The target is a histidine phosphatase family protein from Sporosarcina.

Target sequence: MEKVIYLVNHGEAEGYAAHDSLTAEGIVHASELAEFLESYPIERVITSPLMRARQTANQIGDKLGIHTEEDSRLAERQMSSQVFNDWLLKVEDTFLDLNLSYEDGETSNDAMQRASDVIDELPDNSHTVVVTHSLLLVLIMRCFNDRIGFEEWQAIKHPDVYKMQITKDGAQITHLWEHE

Starting binder, a 94-residue minibinder: MTDAEKMKKYMAEMDELYEQVMAQADLVKSKGRKSTLEEKKKLHDLLKAYFGIYEELEETMEKAADELPDLIEKLRKRTDFQQKQFTEALFFMQ

The two are predicted to dock like this:
């Protein structure tokens, strides 16, 4: 049995607090992504509850005529409860050591587990949009390809979409929005 | 070189890297989706260079802690400011 997941990173945001909205340009790009996805047989849209992800998902849901669902397990990977001045370098380290944690934060493996639980619960033979954040998106893909890491995270756009096709034999991952 | 001279040399190198990091971060942010992986890798490399020198500065400050407390306090305030600017400038990467 096969599942198809369209992994979406949210559009450009004004900031990264839970309540920060998409920028005007982020909304335009999310609408363009929604138009792109119209040709796919998507039947369900599930999103992180953070405002920037919800707004991105709403553009998609409105275009496709699909009610968006929220799932807190799709929230961004929280590396630490503390803000570190060298957080970008620490992000790289958490791809090198999946069990690395900082000050009450979750490990990469913790985030991968909560995201995997969402993926596992999706029905066989389904096509689902999952709207999340750049770190969690890459970690979801890494569950199926252990060569995916920090460089792939650096490459993520706001917004972006990857198609993940999961079968008994593994997963095929395709970057759908690859135009230069 | 004295410890004071080493600390000042390291800080001058960090000041130069600070300006380069901020300029590169502004470039990547302003280009949005049009920014390239190469431009993002350059930003990351500049940050690695900055924090590499910061480790050397911190080791020298620890060695000189009893002898040069006023200089050390001044440099810590400056590096704290620069690093907070990085945090604010780089959140768009998330």
């Amino acid at each position: 049995m096969e599942k198809v997941i369209y992994l979406v990173n949210h559009g450009e945001a004004e900031g990264y607090a839970a309540h920060d909205s998409l920028t005007a340009e982020g909304i335009v790009h999310a609408s363009e992504l929604a138009e792109f996805l119209e040709s796919y047989p998507i039947e369900r849209v599930i999103t992180s509850p953070l405002m920037r992800a919800r707004q991105t998902a709403n553009q998609i849901g409105d275009k496709l005529g699909i009610h968006t669902e929220e799932d807190s397990r799709l929230a961004e990977r929280q590396m630490s409860s503390q803000v570190f001045n060298d957080w970008l370098l620490k992000v790289e380290d958490t791809f090198l050591d999946l069990n690395l944690s900082y000050e009450d934060g979750e490990t990469s493996n913790d985030a991968m587990q909560r995201a995997s639980d969402v993926i596992d619960e999706l029905p066989d033979n389904s096509h689902t949009v999952v709207v999340t954040h750049s770190l969690l998106l890459v970690l979801i893909m890494r569950c199926f390809n252990d060569r995916i890491g920090f460089e792939e995270w650096q490459a993520i756009k706001h917004p972006d979409v990857y198609k993940m096709q999961i079968t008994k034999d593994g997963a095929q991952i395709t970057h759908l929005w690859e135009h230069e | 070189m004295t410890d004071a001279e080493k600390m000042k040399k390291y800080m001058a190198e960090m000041d130069e890297l600070y300006e380069q990091v901020m300029a590169q971060a502004d470039l990547v942010k302003s280009k949005g989706r049009k920014s390239t992986l190469e431009e993002k890798k350059k930003l990351h490399d500049l940050l690695k260079a900055y924090f590499g020198i910061y480790e050397e500065l911190e080791e020298t400050m620890e060695k000189a802690a009893d002898e040069l407390p006023d200089l050390i306090e001044k440099l810590r305030k400056r590096t704290d400011f620069q690093q907070k600017q990085f945090t604010e400038a780089l959140f768009f990467m998330q």

Every structure and effect described here comes from computational prediction, and none has been confirmed by experiment.

What happens when K34D reverses a charge in a loop of the binder? Predicted binding is unchanged. K34 has no steady contact with the target, and the aspartate only grazes the target's H179, so the charge seems to matter little here. The starting design remains the parent, the design on which each trial builds and against which it is judged.

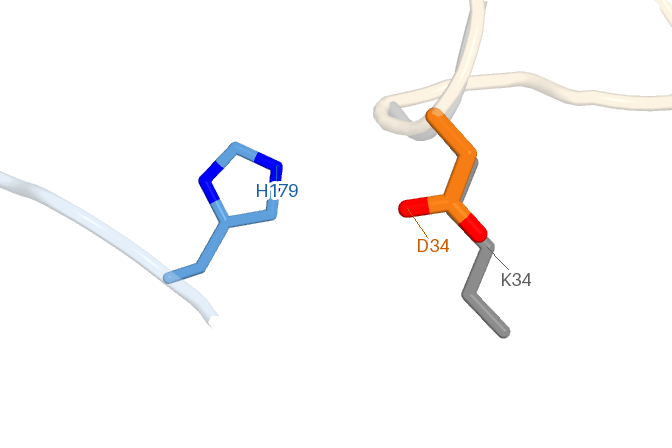
K34D beside the target's H179, with the old side chain in gray, the new one in orange and target residues in blue. The close-ups each come from a single predicted structure, whose polar contacts are dashed; the text follows the consensus of the predictions, so the two can differ.

How does the binder's third helix respond to L90P? The variant is predicted to bind worse. L90 rests against the target's W87, whereas proline makes no lasting contact. Nearby, the binder's T87 loses its hydrogen bond to the target's N85, and its F91 and Q94 leave the target's Y16, although M93 moves in. Proline lacks the backbone NH that a helix uses for hydrogen bonding, so it probably disturbs this whole stretch. The change is dropped.

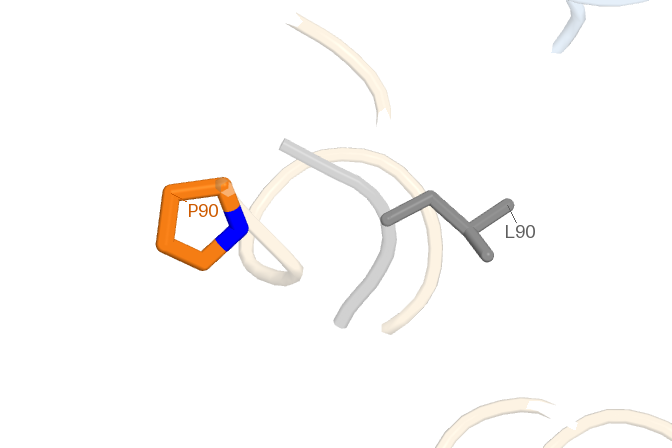
L90P, with the old binder laid onto the new pose and no target residue near enough to draw.

What about an aromatic ring at the same position, L90F? Predicted affinity stays about the same. Phenylalanine only brushes the target's W87, so the leucine's packing appears dispensable, which suggests that proline's cost came mainly through the backbone. The parent keeps L90.

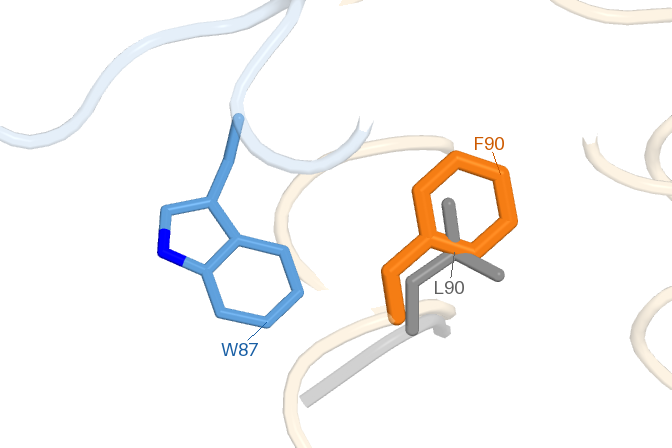
L90F with the target's W87.

What does L37E do in the binder's second helix? Predicted binding is greatly reduced. L37 lies against the target's E151, Q154 and A155, but with glutamate there is no reliable placement of the binder, so no new contacts can be read. A likely explanation is that a negative charge replaces a hydrophobic contact right beside the negative E151. Leucine stays.

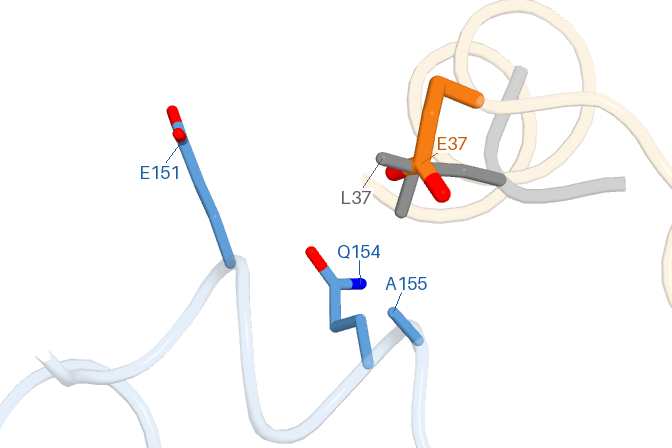
L37E with the target's E151, Q154 and A155.

Further along that helix, what comes of H44F? This design is expected to be a stronger binder. H44 packs against the target's L88 and F150 and hydrogen-bonds to its E92. Phenylalanine gives up that bond but keeps both packing partners, and also lies against the target's L89 and E92. With two leucines and a phenylalanine lining the site, a larger nonpolar ring is plausibly worth more than the hydrogen bond. H44F joins the parent.

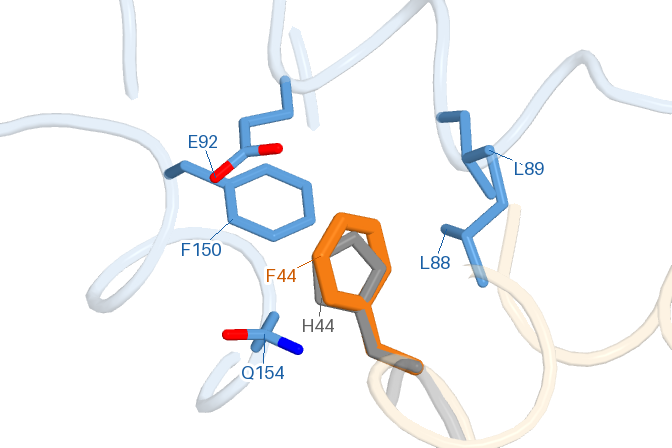
H44F among the target's L88, L89, E92, F150 and Q154.

What if K48R in the second helix is paired with F91V in the third? Predicted affinity is lower. Arginine preserves the lysine's salt bridge to the target's E92 and adds contact with its L89. Valine reaches only the target's G15, where F91 covered E14, G15 and Y16. The binder's F44 also shifts from the target's L89 and E92 toward W153 and Q154, and the binder's T87 loses its hydrogen bond to N85. The smaller side chain at 91 is a plausible cause, but the two effects cannot be separated. Neither change is kept.

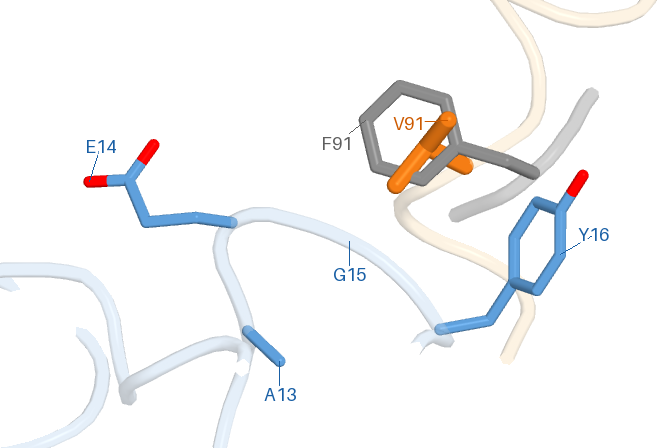
F91V with the target's A13, E14, G15 and Y16.

How does a polar side chain fare in the second helix, with F51Q? The design is predicted to bind worse. The binder's F51 spreads over the target's N85, D86 and L89, while glutamine touches only L89. Although two of those partners are polar, glutamine forms no hydrogen bond with them, so the ring's broad, flat surface seems to be what counts. F51 is retained.

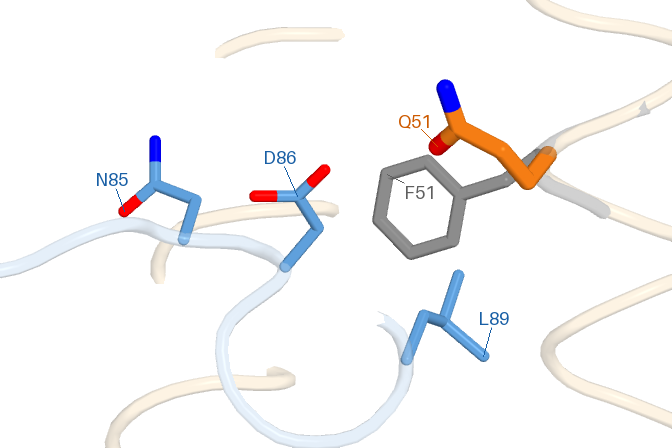
F51Q with the target's N85, D86 and L89.

What follows from combining R33L, in the binder's loop, with G52R, in its second helix? Predicted binding is essentially unchanged. Leucine loses the arginine's packing against the target's W177 and its hydrogen bond to the backbone of P159. It still touches H29, now meets K157 and H179, and keeps the backbone hydrogen bond to K157, which needs no particular side chain. Binder position 52 has no steady target contact as either glycine or arginine. The parent stays as it is.

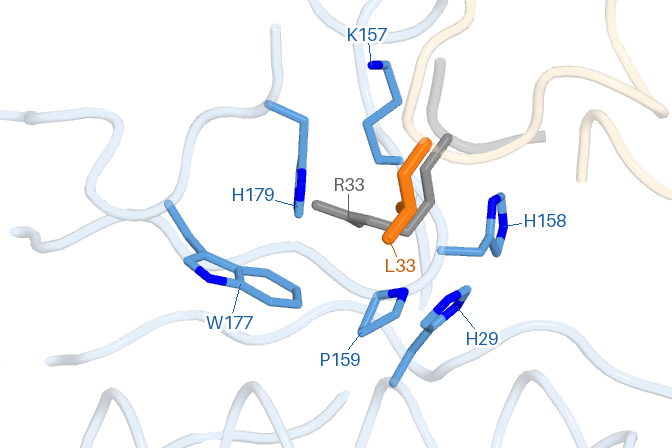
R33L with the target's H29, K157, H158, P159, W177 and H179.

Suppose F51Q comes with F92P, near the end of the binder's third helix? The pair is expected to make a much weaker binder. Q51 again touches only the target's L89, and position 92 goes from grazing the target's H158 to grazing its Y16. Despite some new packing on the target's V83 and L89, the binder's K48 loses its salt bridge, and its Q83 and T87 lose their hydrogen bonds to N85. The drop exceeds that of F51Q alone, suggesting that proline adds a cost of its own. Both changes are discarded.

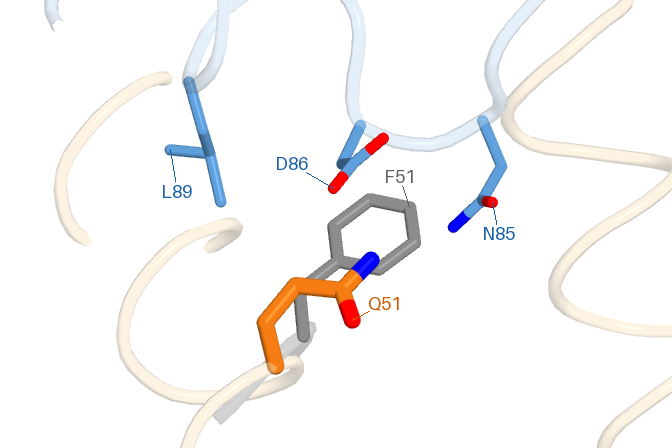
F51Q, from the pairing with F92P, with the target's N85, D86 and L89.

And if F51Q is accompanied by L90M? Predicted binding is reduced. Methionine reaches the target's L88, whereas L90 in this parent only skims the target's W87, but Q51 still lacks the ring's contacts with N85 and D86. The binder's Q83 loses its hydrogen bond to N85, and its T87 switches to that residue's backbone. The outcome resembles F51Q alone, so methionine offers no evident compensation, and the pair is set aside.

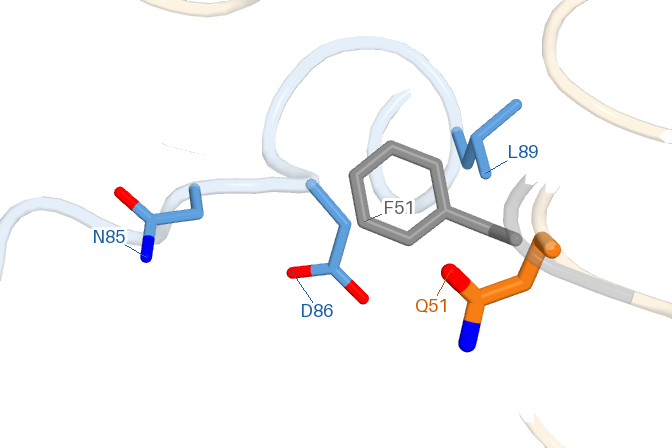
F51Q, from the pairing with L90M, with the target's N85, D86 and L89.

Back in the binder's loop, what is the effect of S35Y? Predicted affinity is far lower. S35 makes a backbone hydrogen bond to the target's K157, and the tyrosine variant cannot be placed on the target with confidence. Tyrosine could in principle make the same bond, so the inference is that its bulk does not fit where the backbones approach, or that it reshapes the loop. Serine stays.

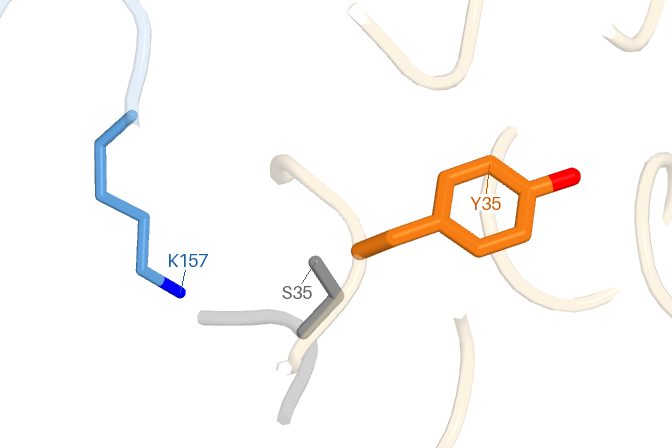
S35Y near the target's K157, with the variant laid onto the earlier design's pose.

What does R33L do without G52R? The design is predicted to bind about as well as the parent. Leucine again gives up the target's W177 and P159, lies against H29 and H179, and holds the backbone bond to K157. The arginine's particular contacts thus look replaceable, and G52R appears to have masked nothing. R33 remains in the parent.

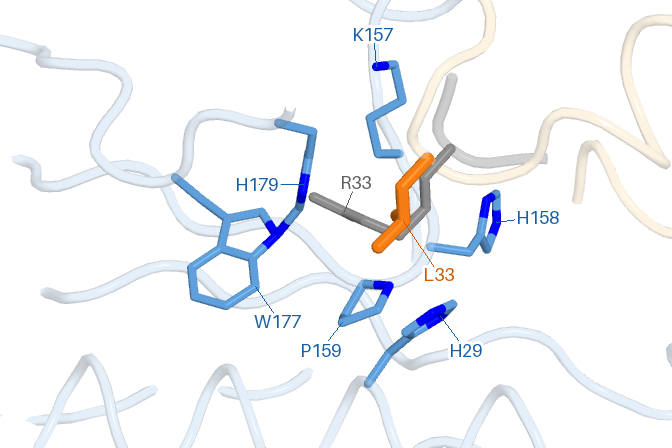
R33L alone, with the target's H29, K157, H158, P159, W177 and H179.

And F92P by itself? It is predicted to bind far worse. The binder's F92 scarcely touches the target's H158 and proline has no steady contact, so direct packing explains little. The neighbours are more telling: the binder's F91 leaves the target's G15, and its M93 leaves the target's W87. The distant R33 also loses its bond to the target's P159. As at position 90, proline probably distorts the helix that positions other side chains. The change is rejected.

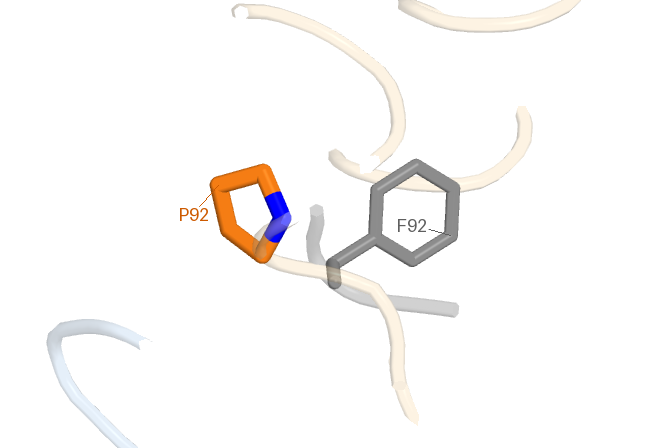
F92P, with no target residue near enough to draw.

What results from V21T in the binder's first helix together with T87L in its third? Predicted binding is improved. Position 21 has no steady target contact before or after. At 87, threonine's hydrogen bond to the target's N85 gives way to leucine packing against the target's V83 and N85. That added hydrophobic contact is the likelier explanation, but neither change is tried alone, so the gain belongs to the pair. Both pass into the parent.

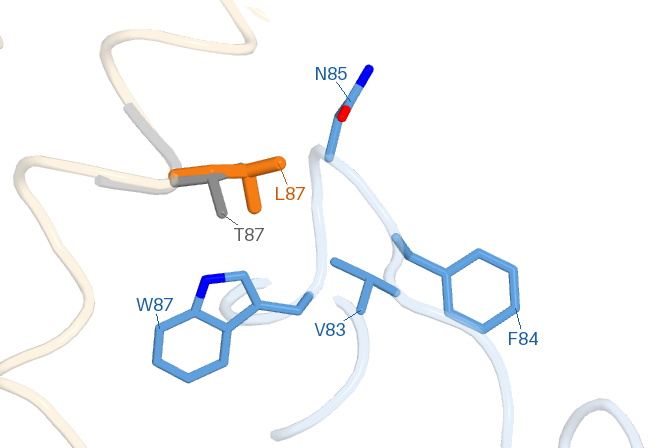
T87L with the target's V83, F84, N85 and W87.

One helical turn away, what does Q83A do? Predicted affinity is lower. The binder's Q83 both packs against the target's N85 and hydrogen-bonds to it, while alanine keeps only the packing. With leucine at 87, this is the binder's remaining hydrogen bond to N85, and its loss probably accounts for the drop. Glutamine is kept.

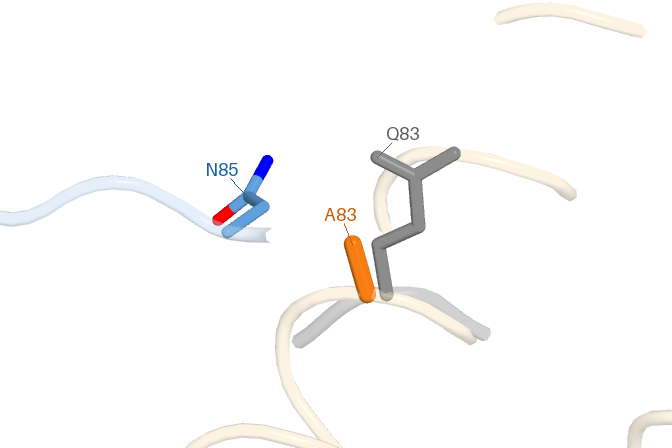
Q83A with the target's N85.

The best design overall carries V21T, H44F and T87L. It has a confidently modelled interface and is predicted to bind far better than the starting design.

Final sequence: MTDAEKMKKYMAEMDELYEQTMAQADLVKSKGRKSTLEEKKKLFDLLKAYFGIYEELEETMEKAADELPDLIEKLRKRTDFQQKQFLEALFFMQ

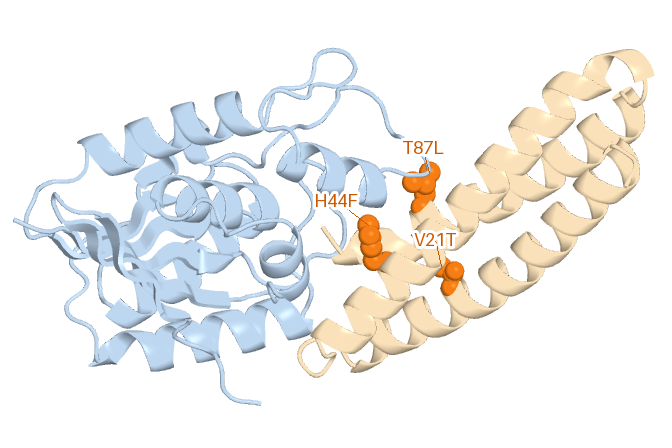
The whole final complex, with the target in pale blue, the binder in pale orange and side chains that differ from the start as orange spheres.

What, then, does this target want from a binder? Along the binder's second helix, the predictions favor nonpolar side chains: leucine at 37 against the target's E151, Q154 and A155, phenylalanine at 44 against its L88, L89 and F150, and phenylalanine at 51 across its N85, D86 and L89. The binder's K41 and K48 form salt bridges with the target's E151 and E92, and K40 hydrogen-bonds to the target's backbone, though none of these lysines is tested alone.

On the binder's third helix, the predictions favor glutamine at 83 to hydrogen-bond with the target's N85. Leucine at 87 and phenylalanine at 91 also look preferable, on the evidence of paired changes only. In the binder's loop, positions 33 and 35 hold the target's K157 through backbone hydrogen bonds, with a small serine favored at 35, while 33 and 34 tolerate the substitutions tried.

The changes to avoid, by these predictions, are a negative charge at binder position 37, a bulky ring at 35, loss of the ring at 51 or the amide at 83, and proline at 90 or 92, even where the side chain it replaces hardly meets the target.